# A minibinder for a fungal flavin reductase-like protein, swap by swap

The surface this binder covers is a patchwork: a helix with exposed nonpolar side chains, a stretch of strand and loop offering hydrogen bonds, and loops that mix greasy residues with positive charges. It belongs to a flavin reductase-like domain-containing protein from the saccharomyceta fungi. The binder, 80 residues long, meets it with a loop and its second and third helices.

Target sequence: MTVTQNTNSKHPPFKEVEATRPDHELKPWQITKTNAPEWKQGLGASSKEWSEHKKIAIDPNSETRSPVDNYKLFISAITPRPIGFISTEGKEGGRNLAPFSYFNVMNSDPPIFALGFSGGKVKPKDTLKNILETEELTINIISEWFIEAANFCAVNSPYGVDEWKLSGLTPAESTEVKPPHVAESAFSVEAKLVHSHEWKLKRNGLATGVMCIVEGVKIHVREDLLNEDQNTVDTGKLQPVARLGGITYGRVTEGFELPRPDYSAIEKKP

Starting binder sequence: SAFEDRARRLGKDALRRLRTAIDNSPDGDDYYSVDFSPVDYLDNLFALILEIAKAGETDKAEVIFAGLLAEALALIPEIE

A model of the two together, with the target as the first chain:
Amino acid sequence: MTVTQNTNSKHPPFKEVEATRPDHELKPWQITKTNAPEWKQGLGASSKEWSEHKKIAIDPNSETRSPVDNYKLFISAITPRPIGFISTEGKEGGRNLAPFSYFNVMNSDPPIFALGFSGGKVKPKDTLKNILETEELTINIISEWFIEAANFCAVNSPYGVDEWKLSGLTPAESTEVKPPHVAESAFSVEAKLVHSHEWKLKRNGLATGVMCIVEGVKIHVREDLLNEDQNTVDTGKLQPVARLGGITYGRVTEGFELPRPDYSAIEKKP
Amino acid sequence: SAFEDRARRLGKDALRRLRTAIDNSPDGDDYYSVDFSPVDYLDNLFALILEIAKAGETDKAEVIFAGLLAEALALIPEIE
Repeated sequence: MTVTQNTNSKHPPFKEVEATRPDHELKPWQITKTNAPEWKQGLGASSKEWSEHKKIAIDPNSETRSPVDNYKLFISAITPRPIGFISTEGKEGGRNLAPFSYFNVMNSDPPIFALGFSGGKVKPKDTLKNILETEELTINIISEWFIEAANFCAVNSPYGVDEWKLSGLTPAESTEVKPPHVAESAFSVEAKLVHSHEWKLKRNGLATGVMCIVEGVKIHVREDLLNEDQNTVDTGKLQPVARLGGITYGRVTEGFELPRPDYSAIEKKP
Repeated sequence: SAFEDRARRLGKDALRRLRTAIDNSPDGDDYYSVDFSPVDYLDNLFALILEIAKAGETDKAEVIFAGLLAEALALIPEIE
């Protein structure tokens, strides 16, 4: 049965809006020139619109702002965000699979990743609970070819509900950790918990979030995306999906390059 | 304790009303995410308050609970 769409939006229900949108057409991956190929040292921004508007100052700790206000603002502005598709397994075998956009790589050597979870350690959500109990997880990059299934794993289900079965995604056996990695994912990391930190409200000491620092111990890369030196993944073939604001995901269908300038070649002002 | 029983009941009721407001809101989709949900955020904070009370700091727990309950109820008209 198809999951019923929430119809409480200020705009028409999702199904009505989606019906008005064009079908997605596969677009070739491409590299273009930078936006201002004639840019030279000292010219600053390549357009002037920024100077025609003022910035609004917001105190994120203002008593008139709710945590929802900050959340909506941050996810719509701090974008595109990479998504960590996290597989865990509890000590009693309860598997969990869910996407998190509070995620990034933090260090190359050792290989370190950060994950953010809402809520504290006392009553942790399923993924955080499993990480704290077992110190093991897998991180899977989401690609366009399984985004619908990965998004379905975001359902707020009771502990012990098997998102693998609900989504139809395929567990692949891990070698260094117990949780499986996602067979459909072209890039997976087996990881172990190194550290966690609770964020607490100053006004009452209550924990509102946990950051987990995890170390990668094994990497799985689909062979056709990996270069000969085994140090680069082909972004066009990866077709990664990013989280934007609201319920929007972003595709990565093109890029452009800018070399790092060499100080010895910098034009010096007399 | 009597406070713990009351806090549990009032917290559950506030969360239920918040869920209903979100489900009925034109912007309700904005409030559901694995990264953040106001229902889950508040549910966790209510649980922490109960732990403070279990530790014997009931007066402290009552003050924090009253503030948090007011915050939870104030979200309902913002969402509607």

All structures and binding changes here are computed from predicted interfaces, not measured. Each trial alters the working design, meaning the best binder so far, and is compared with it. Swapped residues always belong to the binder.

## Trial 1: lysine in place of Asp23, tyrosine in place of Asp30

With lysine at 23 and tyrosine at 30, the variant scores about level with the starting design. Asp23, in the first helix, only grazes target Asn6, and the lysine finds no lasting partner. In the loop, Asp30 brushes target Tyr71 and Gly246, whereas the tyrosine lies against target His11, Phe14 and Ile247. The added contact brings the pair no net gain, and neither swap is kept.

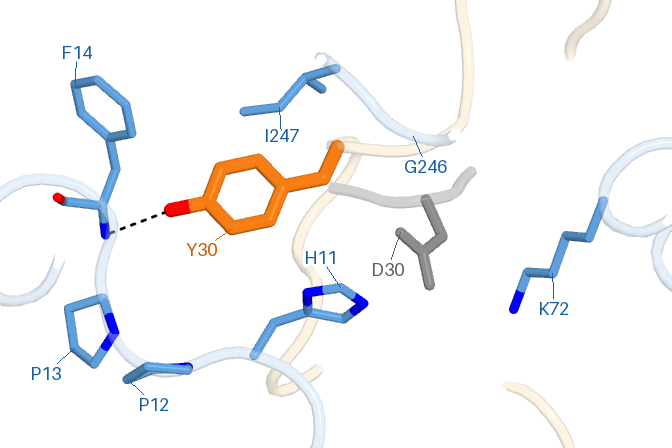
Tyrosine (orange, new) in place of Asp30 (gray, old), with target residues in blue, including His11, Phe14 and Ile247. Only one of the repeated predictions is pictured each time, with dashes for its possible hydrogen bonds; only those that persist from model to model count as bonds in the text.

## Trial 2: glutamine in place of Asp27, tryptophan in place of Asp35

Glutamine at 27 and tryptophan at 35, both in the loop, make a poorer predicted binder. Asp27 has no regular partner, but Asp35 nestles against target Phe100, Ser101 and Tyr102 and hydrogen-bonds to Ser101, backbone included. The variant cannot be placed reliably on the target. A bulky ring plausibly fails to fit where the small acid sits, though the two swaps are not separated.

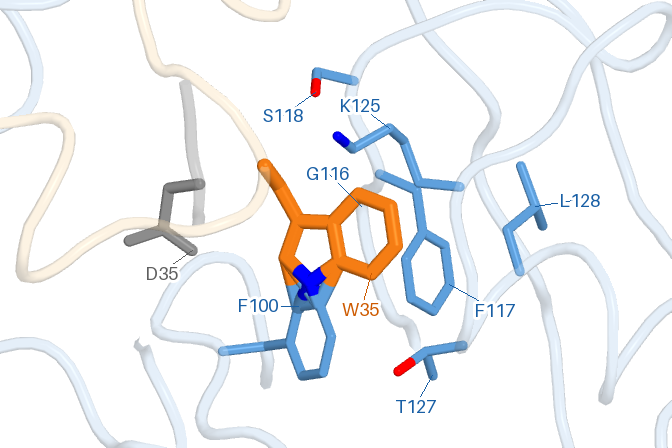
Tryptophan in place of Asp35, with target Phe100, Phe117, Ser118 and Lys125.

## Trial 3: aspartate in place of Asn44

Aspartate at 44 scores below the working design. Asn44, in the second helix, rests against target Gly119, and the variant has no dependable modelled position. The swap preserves size but trades an amide, which can donate hydrogen bonds, for a charged group that cannot. That may suit the backbone of this target loop badly.

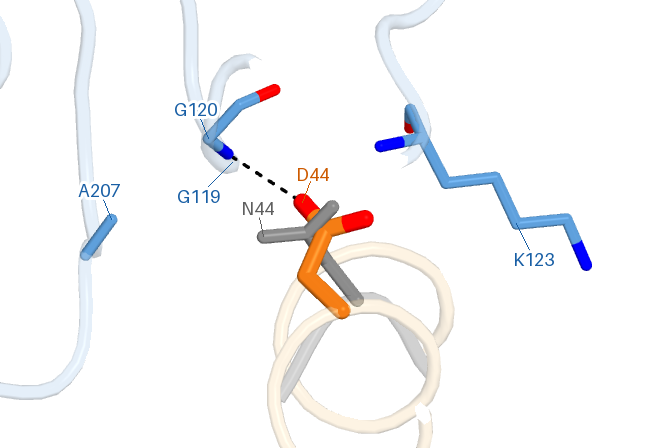
Aspartate in place of Asn44, with target Gly119, Gly120, Lys123 and Ala207.

## Trial 4: valine in place of Phe36

Putting valine at loop position 36 gives a poorer predicted binder. The phenylalanine ring covers Pro67, Val68 and Tyr71 on the target helix. How the variant docks is uncertain, but valine, although also nonpolar, is probably too short to span that patch.

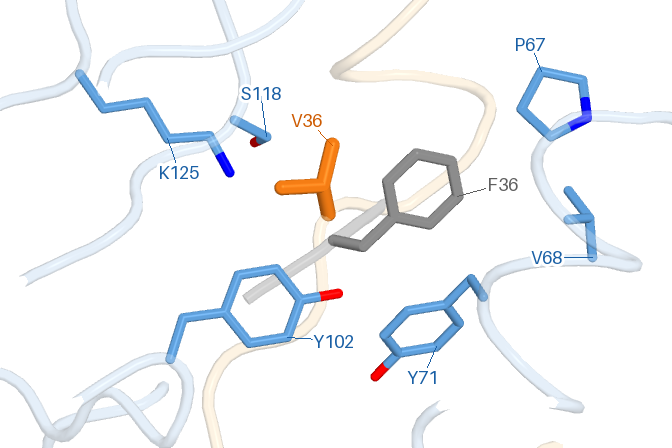
Valine in place of Phe36, laid onto the earlier design's pose, with target Pro67, Val68 and Tyr71.

## Trial 5: tyrosine in place of Pro26, tryptophan in place of Asp27

The variant with tyrosine at 26 and tryptophan at 27 scores below the working design. Pro26 only skims target Ser9 and His11, and Asp27 holds no steady contact, so the old contacts explain little. No trustworthy arrangement emerges for the variant either. Losing a rigid proline while adding large rings might disturb the loop's shape.

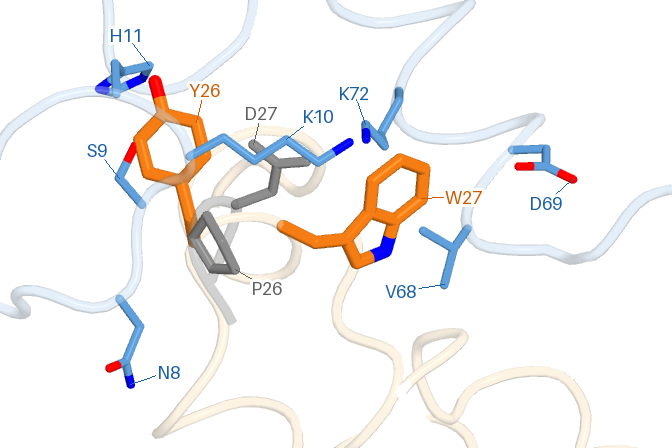
Tyrosine and tryptophan in place of Pro26 and Asp27, laid onto the earlier design's pose, with target Ser9, Lys10, His11 and Lys72.

## Trial 6: threonine in place of Asn44, alanine in place of Ile64

Threonine at 44 with alanine at 64 yields a poorer predicted binder. Asn44 meets target Gly119, while Ile64, in the third helix, leans on target Asn204 and Leu206. The new contacts cannot be read with confidence. Threonine branches close to the backbone and alanine removes nonpolar surface, so either could be responsible. The starting sequence remains the working design.

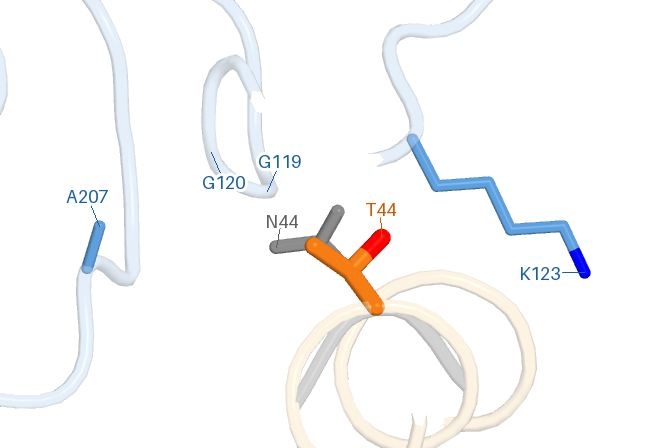
Threonine in place of Asn44, with target Gly119, Gly120, Lys123 and Ala207.

## Trial 7: tyrosine in place of Leu42

Tyrosine at 42 scores far above the working design. Leu42, in the second helix, has no consistent contact with the target, and even the tyrosine only just reaches target Pro67. Elsewhere, binder Tyr32 comes to rest on target Asn156. These modest changes do not explain so large a gain. One possibility is that the larger ring helps support the binder's loop in a favorable shape. The swap is carried forward.

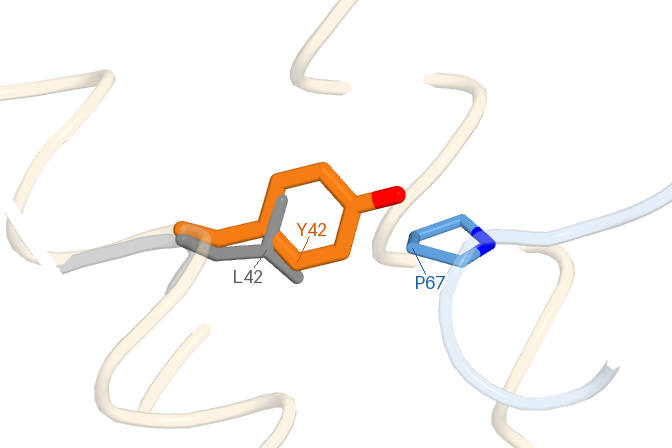
Tyrosine in place of Leu42, with target Pro67.

## Trial 8: threonine in place of Val34, valine in place of Leu68

Together, threonine at 34 and valine at 68 make a better predicted binder. Val34, in the loop, sits against target Pro99, Phe100 and Ala154. Threonine has nearly the same shape and stays against Phe100 and Ala154, but it carries a hydroxyl and gains a hydrogen bond to the backbone of Pro99.

In the third helix, Leu68 lightly touches target Arg203, Asn204 and Leu206, and valine grazes only Asn204. Binder Ile49 also gains contact with target Leu206. The new hydrogen bond is an appealing explanation, but neither swap is tested alone. Both enter the working design.

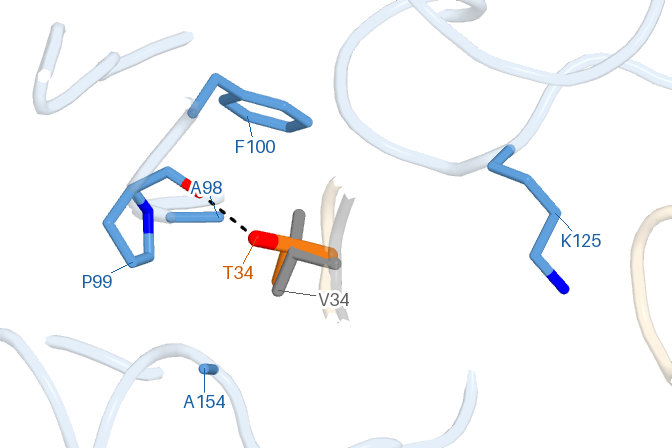
Threonine in place of Val34, with target Pro99, Phe100 and Ala154.

## Trial 9: isoleucine in place of Leu45

Isoleucine at 45 leaves predicted binding about unchanged. From the second helix, leucine contacts target Leu201 and Leu206, while isoleucine meets target Thr208 instead. Binder Ile49 loses touch with target Leu206, as does binder Glu51 with target Val122. The site seems to tolerate either branching pattern, and leucine stays.

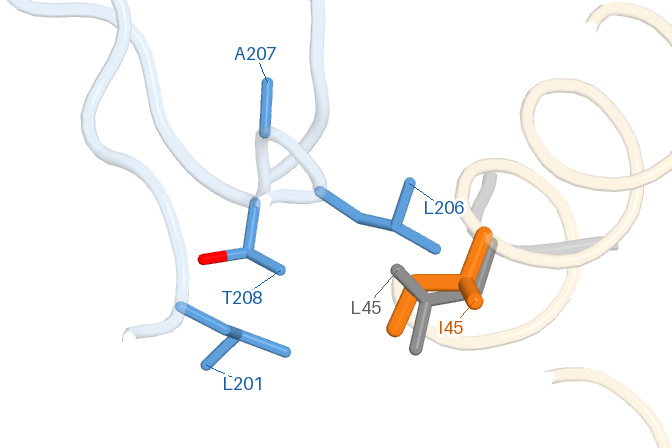
Isoleucine in place of Leu45, with target Leu201, Leu206 and Thr208.

## Trial 10: isoleucine in place of Leu75

With isoleucine at 75, the variant scores on a par with the working design. This third-helix position shifts its contact from target Val68 to nearby Ser66, apparently an even exchange. The swap is not kept.

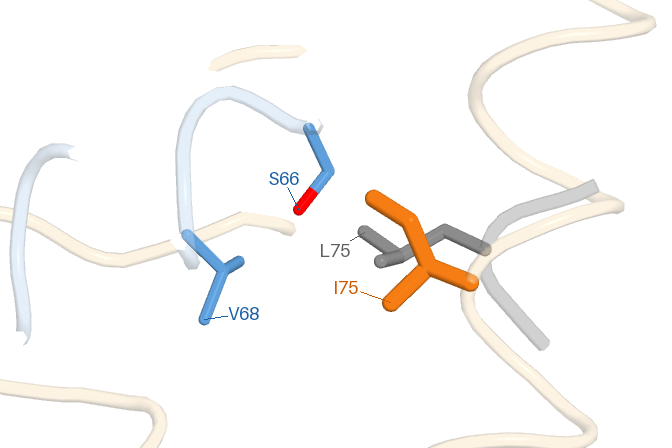
Isoleucine in place of Leu75, with target Ser66 and Val68.

## Trial 11: glutamine in place of Leu48

The design with glutamine at 48 is a better predicted binder. Leu48, in the second helix, fits among target Val122, Leu206 and Ala207. Glutamine keeps those neighbors and adds a hydrogen bond to the backbone of Ala207. Its carbon stem probably does leucine's job while its amide satisfies a polar group in an otherwise greasy spot.

Nearby, binder Asn44 trades its hydrogen bond to the backbone of target Ala207 for one to the backbone of target Lys123, and binder Leu45 parts from target Leu201. Gln48 joins the working design.

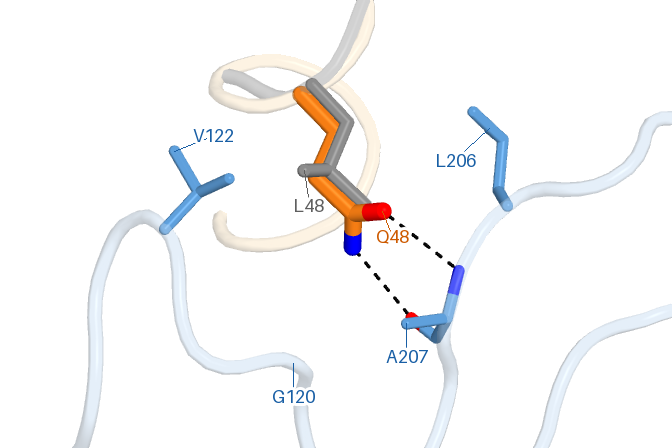
Glutamine in place of Leu48, with target Val122, Leu206 and Ala207.

## Trial 12: arginine in place of Phe36, tyrosine in place of Asp43

Arginine at 36 paired with tyrosine at 43 scores below the working design. The arginine retains target Tyr71 but leaves Pro67 and Val68 for Tyr102 and Ser118. In the second helix, the tyrosine still touches target Lys123 but cannot form the aspartate's salt bridge to it.

Binder Asp35 also loses its contact with target Phe100 and its hydrogen bonds to target Ser101. New hydrogen bonds, from binder Asp23 to target Asn6 and from binder Asn44 to target Val122, evidently do not compensate. Either swap could account for the decline.

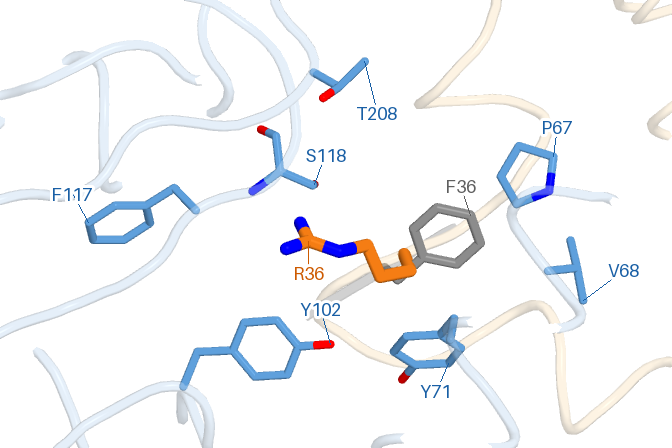
Arginine in place of Phe36, with target Pro67, Val68, Tyr71, Tyr102 and Ser118.

## Trial 13: leucine in place of Thr34, glutamine in place of Asp43

Leucine at 34 and glutamine at 43 produce a poorer predicted binder. Leucine touches target Pro99 and Arg243 but gives up threonine's backbone hydrogen bond and its fit against target Phe100 and Ala154. The neutral glutamine lets go of target Lys123, and binder Asp35 loses a salt bridge with target Arg243.

Binder Pro26, Ser33 and Asp35 pick up interactions with target Ser9, Tyr71 and the Tyr102 backbone, respectively. The lost charge pairs and altered fit at 34 probably outweigh these, though each swap's share is unknown.

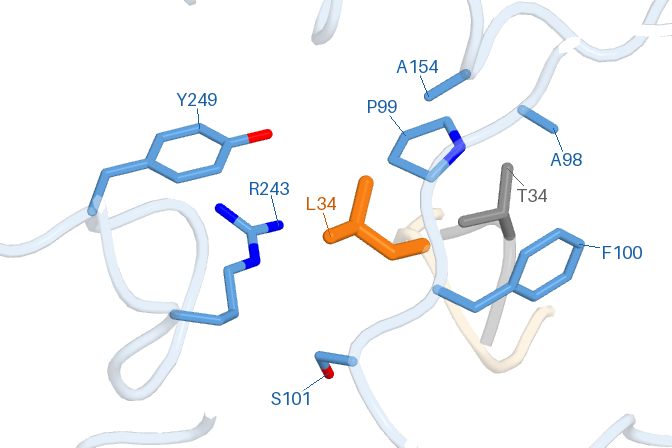
Leucine in place of Thr34, with target Pro99, Phe100, Ala154 and Arg243.

## Trial 14: methionine in place of Gln48

Methionine at 48 scores below the working design. It lies among the same target residues, Val122, Leu206 and Ala207, but lacks the hydrogen bond to the Ala207 backbone. Leucine and methionine both fill this space and both trail glutamine, which suggests that the amide makes the difference. Gln48 stays.

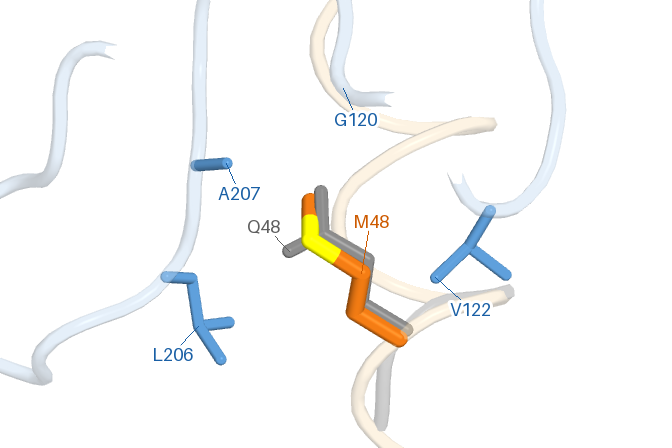
Methionine in place of Gln48, with target Val122, Leu206 and Ala207.

## Trial 15: asparagine in place of Glu78

Asparagine at 78 makes no appreciable difference to predicted binding. Glu78, in the third helix, lies near the similarly negative target Asp69, while asparagine has no settled contact. Any repulsion may be weak here, perhaps screened by water. The working design keeps its glutamate.

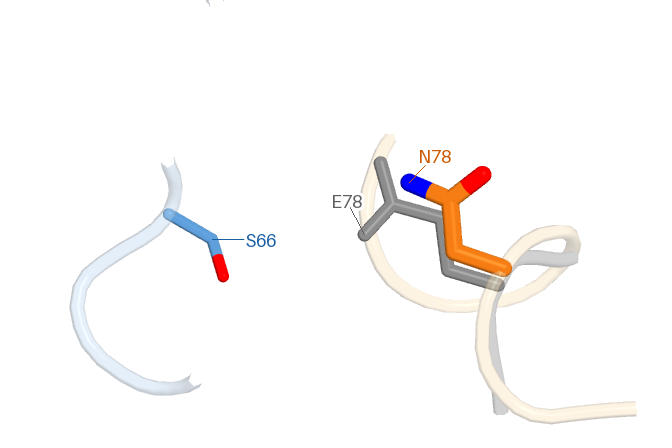
Asparagine in place of Glu78, with target Ser66.

## Trial 16: asparagine in place of Asp27, leucine in place of Asp35

With asparagine at 27 and leucine at 35, the variant is a poorer predicted binder. In the working design, Asp27 now rests on target Lys10 and hydrogen-bonds to the backbone of target His11, which asparagine merely brushes. Leucine at 35 contacts target Tyr71, Phe100, Ser101 and Tyr102, but the hydrogen bonds to target Ser101 and Ser118 and the salt bridge to target Arg243 disappear. Filling this site seems no substitute for polar pairing, although the swap at 27 may contribute. Neither is kept.

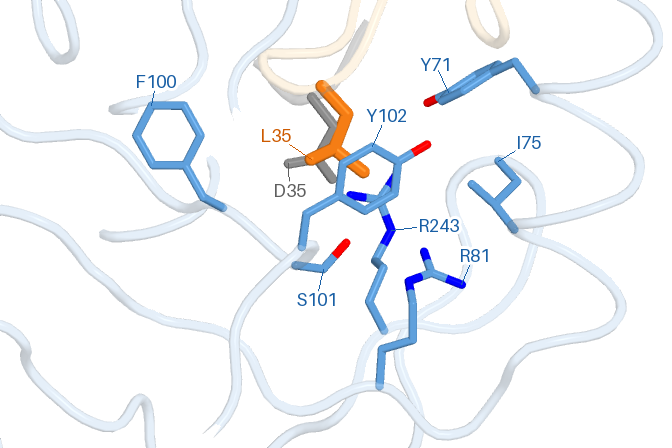
Leucine in place of Asp35, with target Tyr71, Phe100, Ser101, Tyr102 and Arg243.

## The resulting design

The best design of the series comes from trial 11. It carries Thr34, Tyr42, Gln48 and Val68, scores far above the start, and has a confidently predicted interface.

Final binder sequence: SAFEDRARRLGKDALRRLRTAIDNSPDGDDYYSTDFSPVDYYDNLFAQILEIAKAGETDKAEVIFAGVLAEALALIPEIE

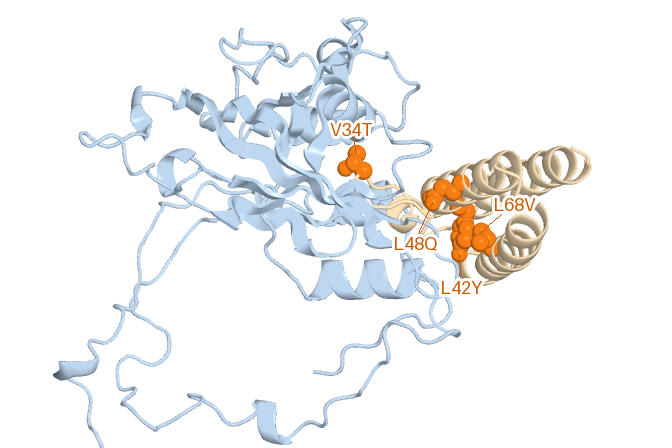
The whole final complex, with the target pale blue, the binder pale orange and the side chains that differ from the start as orange spheres.

## What this target wants from a binder

In the binder's loop, the predictions favor a small hydroxyl-bearing residue at 34 for the backbone of target Pro99, an aspartate at 35 for target Ser101 and Arg243, and an aromatic ring at 36 over target Pro67, Val68 and Tyr71. Along the second helix, they favor tyrosine at 42 despite its slight contact, an acid at 43 facing target Lys123, and amides at 44 and 48 that bond to the backbone of the target's loops. The evidence for 34, 35 and 43 comes only from paired swaps.

Nonpolar binder residues at 45, 49 and 64 cover target Leu206, and the modest changes tried at 45, 75 and 78 make little difference. The predictions argue against large rings at 26 and 27 together, bulky or greasy replacements at 34 and 35, removing the ring at 36, a negative charge at 44, and a purely nonpolar side chain at 48. Overall, they favor side chains that fit closely while also hydrogen-bonding to the target's exposed backbone.